# Binding a HEPN domain protein with a minibinder

The target was a MAE-28990/MAE-18760-like HEPN domain-containing protein from Betaproteobacteria, possibly just one domain of it.

Target: MEELKPFDELLQPDERWQHFVFQNSSTGNIEQSSLRARYDVIASIELHSLVPEDIQSEYVTAKMLCVYAWLYYPFHQSAEQKAFSTLEMALAQKYPAAKKDGLKKLLIRAISQGVISDQGFSHIQLNTDDPMKYTRMLPEIIPSLRNAIAHGEPILHPNSVFTVRNCAEIINQLYAQST

Starting binder: MKKYYVVEMIIHKPDGSSEYESYPITTNGKISSLIEHLLMIFDIKNPEVKVKDYKTGKELKVDSKFEIIR

Modelled complex:
Amino acid sequence: MEELKPFDELLQPDERWQHFVFQNSSTGNIEQSSLRARYDVIASIELHSLVPEDIQSEYVTAKMLCVYAWLYYPFHQSAEQKAFSTLEMALAQKYPAAKKDGLKKLLIRAISQGVISDQGFSHIQLNTDDPMKYTRMLPEIIPSLRNAIAHGEPILHPNSVFTVRNCAEIINQLYAQST
Amino acid sequence: MKKYYVVEMIIHKPDGSSEYESYPITTNGKISSLIEHLLMIFDIKNPEVKVKDYKTGKELKVDSKFEIIR
């Protein structure tokens, strides 16, 4: 049930966080999430210093929404929406002659030029025999996820940080290229 | 109408290890949309997925597409 929080509850965690547990890969222990743990994960995501300031500023908003989802669970969806719009902005600025193209076509363009590859994603184990295996799927996956948020039935879930990270890793690859 | 569930997922990795998460979701749609997108973006082949009622913690029956059938 999504309502404006009462004033005296504004700074209290969303009650849904009581149900979030995960297995710590280092200890094997089952742990609950905390604001500090979530903040540390989100803070570790950085855009490359060569990314333009306006894109940097938009991305910080996505990170802040992801952090504040601790207080208001619907901010998970807002964070994902903001991350996707920041990615679209970065692609449009990188390919200004093609800026009217949709997200799918811009991703295909970046991939075909060798700008994006599996090496640029922290969660992907690089296969030297096929270094584009994950990346070539992105023009189908990323627009599908963006459209589900924008036009489909919204789903609030705490793995929004993966979307926020994924968008940053694409943006960083766009701007790691020499001119 | 929004519905409240807990998704419990065990992900079996090729190296024989596994990862466990249990997390709440709120949705006005089908759970299958979320699960399918997660499986695609993380390249997960053999997930073990349980869906529980958020309020009671009782496990719900799901079909092969992770939709609630009861």

All structures and changes in binding were computed predictions, not measurements.

## 1. Binder positions 22 and 25

Carrying leucine in place of Ser22 and methionine in place of Ile25, the binder was predicted to bind less well than its parent, the starting design. Both positions lay in its second strand, where Ser22 had paired backbones with target Val21 and Ile25 had rested against target His157. The mutant could not be placed reliably on the target, and neither mutation could be blamed alone.

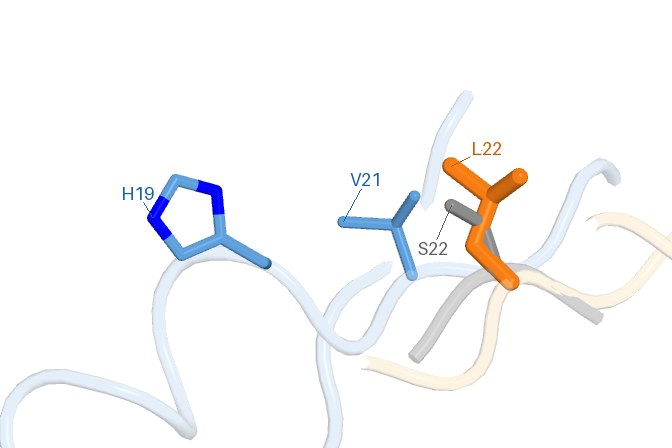
Leucine in place of binder Ser22 near target His19 and Val21, with the old side chain gray, the new one orange and target residues blue. Only one of the repeated predictions is pictured each time, with dashes for its possible hydrogen bonds; a bond that most other predictions lack is treated as absent in the text.

## 2. Binder positions 27 and 46

Serine in place of Thr27, with threonine in place of Asn46, gave better predicted binding than the parent. Shortening residue 27, in the second strand, loosened its packing on target Ile155, while binder Ile31 came to lie against that residue. Binder Glu36 also gained a hydrogen bond to target Ser144. Position 46, in the third strand, made no lasting contact either way. The benefit may have come from resettling of the interface, and this mutant became the parent.

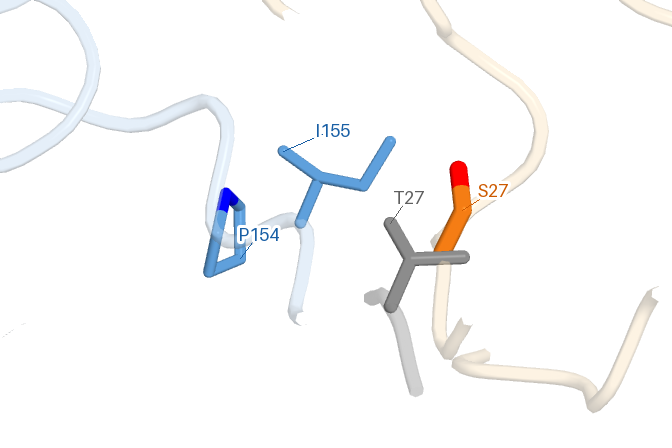
Serine in place of binder Thr27, beside target Pro154 and Ile155.

## 3. Binder positions 26 and 40

Were valine adopted in place of Thr26 and alanine in place of Met40, the model indicated, the target would be held far more weakly. Thr26, in the second strand, had paired backbones with target Leu156. Met40, on the helix, had packed among target Leu145, Thr163 and Asn166. No dependable binding mode remained. Losing a hydroxyl at one site or nonpolar bulk at the other could each have contributed.

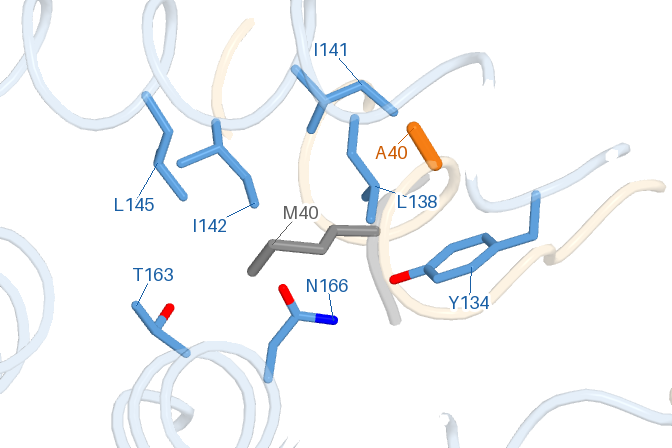
Alanine in place of binder Met40, among target residues including Tyr134, Leu145, Thr163 and Asn166.

## 4. Binder positions 24 and 32

After glycine was put in place of Pro24 and alanine in place of Ser32, predicted binding deteriorated sharply. Pro24, in the second strand, had packed against target Arg16 and His19, its backbone hydrogen-bonded to target Tyr73. Ser32, on the helix, had only grazed target Glu153. The model found no convincing complex. Glycine, flexible and without a side chain to pack, was the likelier cause, though it was not tested alone.

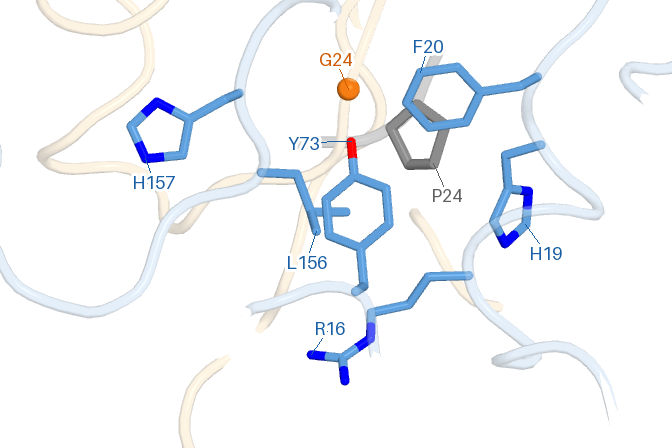
Glycine in place of binder Pro24, near target Arg16, His19, Phe20 and Tyr73.

## 5. Binder positions 22 and 24

With leucine in place of Ser22 and aspartate in place of Pro24, the binder was expected to bind far less tightly. Its placement became uncertain, including the second strand's hydrogen bonds to target Val21 and Tyr73. Although aspartate might seem a natural partner for target Arg16, a carboxylate is costly to shield from water where a nonpolar ring had packed. Leucine at 22 had also featured in the first mutant, however, and could equally have been responsible.

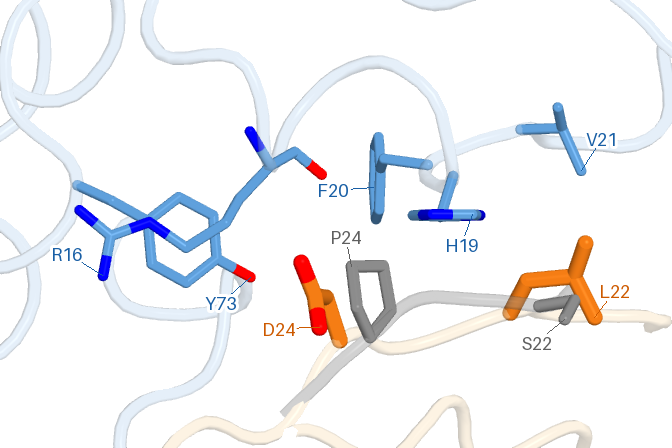
Aspartate in place of binder Pro24 and leucine in place of Ser22, near target Arg16, His19, Val21 and Tyr73.

## 6. Binder position 37

Carrying phenylalanine in place of His37, the binder was impaired in predicted binding relative to the parent. From the helix, histidine had hydrogen-bonded to target Glu80 and Thr163 while packing on Leu145, His157 and Asn159. Phenylalanine packed on target Leu145 and Thr163, but its ring had no nitrogens to form those bonds. Neighbouring binder Glu36 also lost its bond to target Ser144. The site appeared to need polarity as well as a flat ring, and histidine stayed.

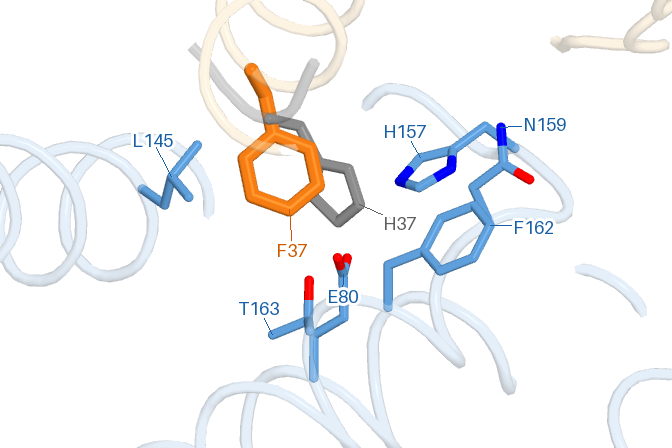
Phenylalanine in place of binder His37, among target residues including Glu80, Leu145, His157 and Thr163.

## 7. Binder positions 19 and 40

Arginine in place of Glu19, together with tryptophan in place of Met40, was computed to be about equivalent to the parent. In the second strand, glutamate had skimmed target Gln23 and Ser25, whereas arginine lay against target Phe22. Tryptophan kept methionine's packing partners and added target Phe84, Tyr134, Ile141 and Ile142. The pocket seemed roomy enough for a large aromatic, but the extra contacts brought the pair no net gain, and neither mutation was kept.

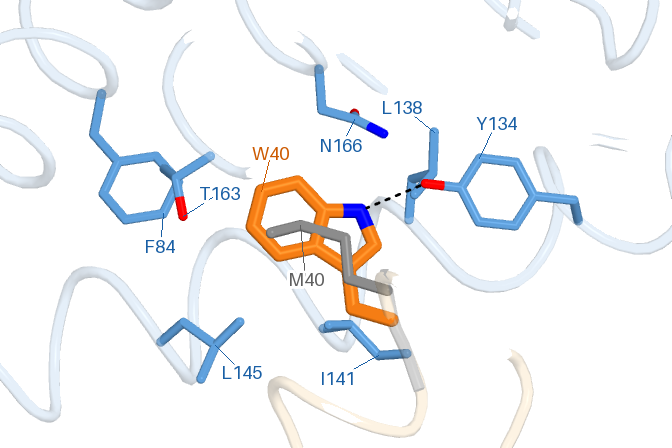
Tryptophan in place of binder Met40, among target residues including Phe84, Tyr134, Ile141 and Leu145.

## 8. Binder positions 24 and 65

Were alanine adopted in place of Pro24 and aspartate in place of Lys65, the target was expected to be held more tightly. Alanine preserved the packing on target Arg16 and the backbone bond to Tyr73. It no longer packed on target His19, which instead met binder Val6 and hydrogen-bonded through its backbone to binder Ser22. Binder Asp43 gained a bond to the backbone of target Gln125. Loop position 65 had no persistent contact, although reversing its charge could have acted indirectly. The credit could not be divided, and both mutations entered the parent.

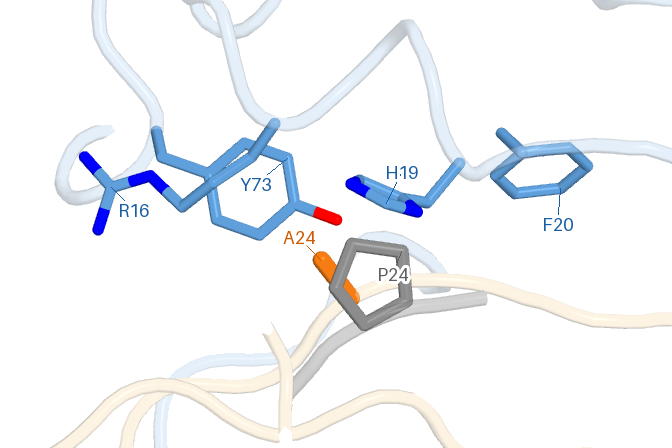
Alanine in place of binder Pro24, near target Arg16, His19, Phe20 and Tyr73.

## 9. Binder position 26

Predicted binding deteriorated with isoleucine in place of Thr26. In this parent, the threonine had hydrogen-bonded to target Arg16. Isoleucine maintained the backbone pairing with target Leu156 and added packing on Tyr73, but gave up that side-chain bond. The bond between binder His37 and target Glu80 also disappeared. Like valine in the third mutant, isoleucine retained threonine's branching without its hydroxyl, suggesting that the polar group mattered. Threonine was kept.

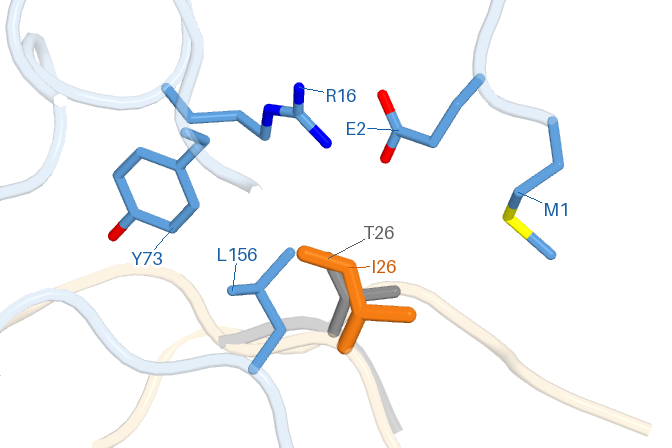
Isoleucine in place of binder Thr26, near target residues including Arg16, Tyr73 and Leu156.

## 10. Binder position 47

With leucine in place of Pro47, the binder was expected to bind more tightly. Neither residue made sustained contact with the target from this third-strand position, so the contacts offered no direct explanation. Elsewhere, binder Glu21 replaced Tyr23 as a hydrogen-bond partner of target Asn159, and binder Ala24 packed on target His19. Because proline lacks the amide hydrogen used in strand pairing, its removal may have helped the binder's own sheet. This mutant became the parent.

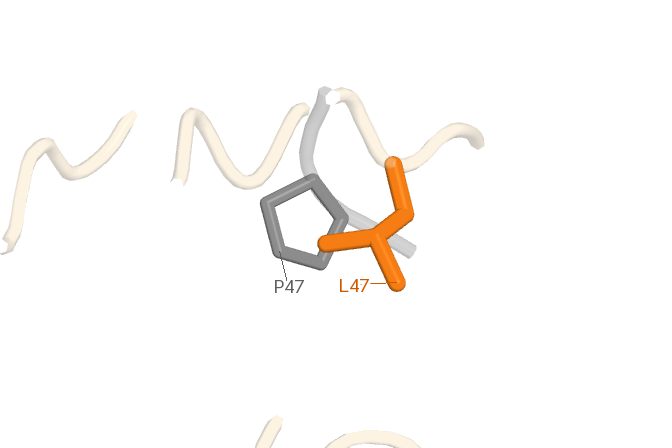
Leucine in place of binder Pro47, with no target residue close enough to be drawn.

## 11. Binder positions 24 and 41

Carrying proline in place of Ala24 and threonine in place of Ile41, the binder was essentially unchanged in predicted binding. Proline retained alanine's contacts and added packing on target Tyr73. On the helix, threonine met target Phe162 as isoleucine had. Position 24 thus seemed to accept either small nonpolar residue, which cautioned against crediting alanine alone for the earlier gain. The parent was retained.

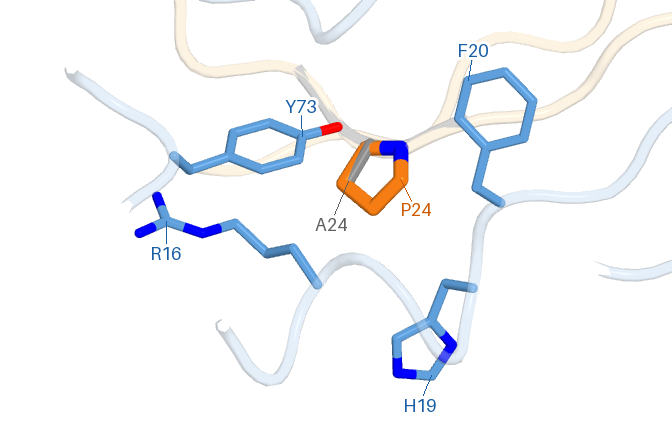
Proline in place of binder Ala24, near target Arg16, His19, Phe20 and Tyr73.

## 12. Binder position 36

Aspartate in place of Glu36 came out about level with the parent in predicted binding. Both helix residues hydrogen-bonded to target Ser144 and packed on Leu145. The carboxylate apparently reached its partner even on a shorter side chain, and glutamate stayed.

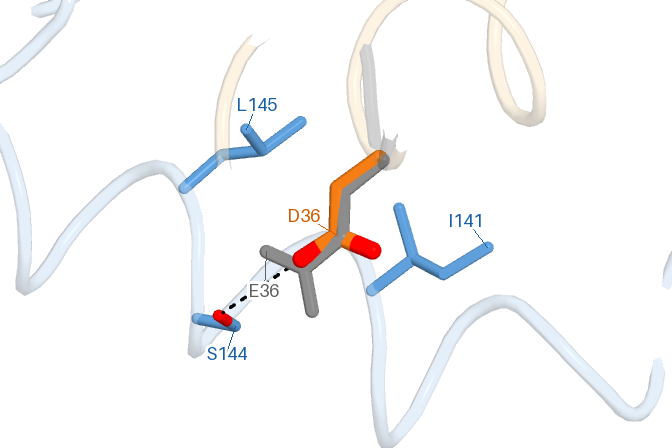
Aspartate in place of binder Glu36, beside target Ile141, Ser144 and Leu145.

## 13. Binder positions 22 and 54

Were isoleucine adopted in place of Ser22 and alanine in place of Tyr54, the prediction was that the target would be held more weakly. Isoleucine kept the backbone pairing with target Val21 and added packing against it. Alanine, in a loop, lost the contacts that tyrosine had made with target Arg16 and His19. Binder Lys2 also approached target Arg16, bringing positive charges together. Loss of the aromatic ring was a plausible cause, but every mutant with a bulky residue at 22 had also fared worse. Neither mutation was kept.

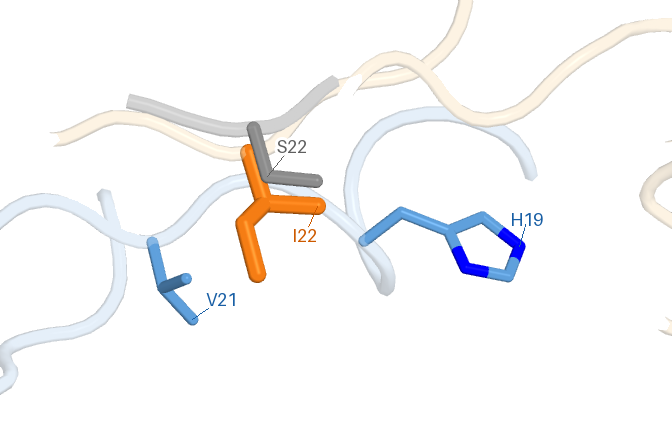
Isoleucine in place of binder Ser22, beside target His19 and Val21.

## 14. Binder position 2

Modelled binding remained comparable with valine in place of Lys2. This lysine, near the binder's amino terminus, had only brushed target Pro154, and valine made no regular contact. The position appeared peripheral, and the parent stood.

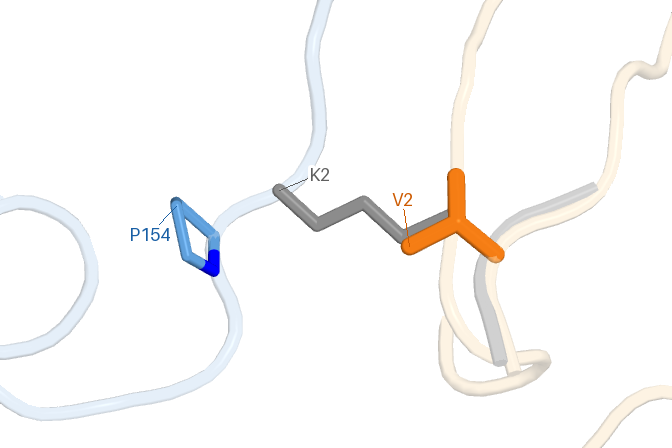
Valine in place of binder Lys2, near target Pro154.

## 15. Binder positions 4 and 23

With glutamate in place of Tyr4 and methionine in place of Tyr23, the binder was expected to bind about as tightly as the parent. In the first strand, glutamate gave up tyrosine's hydrogen bond to the backbone of target Met1 and scarcely reached Arg16. In the second, methionine kept the packing on target Pro158, lost that on Phe20, and paired backbones with His19. These exchanges may have offset each other, and neither mutation was carried forward.

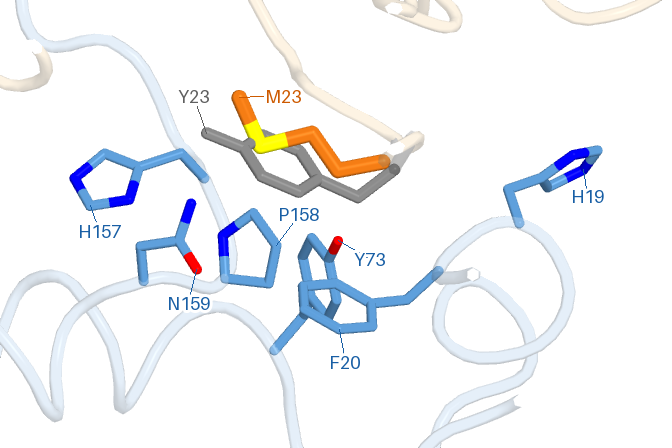
Methionine in place of binder Tyr23, near target residues including His19, Phe20 and Pro158.

## What the predictions favored

The best design was the tenth mutant, with Ala24, Ser27, Thr46, Leu47 and Asp65. Its complex was modelled with confidence, and it was predicted to bind far better than the starting design.

Final binder: MKKYYVVEMIIHKPDGSSEYESYAITSNGKISSLIEHLLMIFDIKTLEVKVKDYKTGKELKVDSDFEIIR

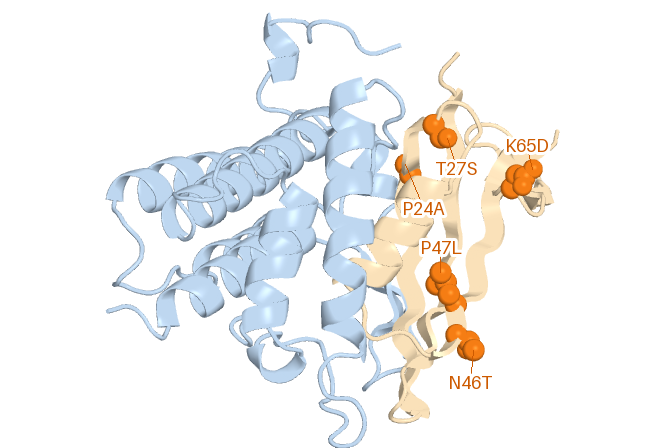
The final complex, with the target pale blue, the binder pale orange and side chains that differ from the start as orange spheres.

The predictions favored a binder strand pairing with the target backbone at Val21, Gln23 and Leu156, through binder positions 22, 20 and 26. Along it, they favored serine at 22, alanine or proline at 24 against target Arg16 and His19, and threonine at 26. Binder Tyr54 covered the same arginine and histidine, while Ile25, Ile31 and Leu34 packed around target Ile155.

On the binder's helix, they favored histidine at 37 for its hydrogen bonds to target Glu80 and Thr163, and a substantial hydrophobic side chain at 40, either methionine or tryptophan. Either acidic residue served at 36, opposite target Ser144. Leucine was preferred to proline at 47, away from the interface.

The clearest changes to avoid were nonpolar replacements of binder His37 and Thr26, each of which lowered predicted binding alone. Bulky residues at 22, methionine at 25, glycine or aspartate at 24, and alanine at 40 or 54 were also suspect, though each was tested only alongside another mutation.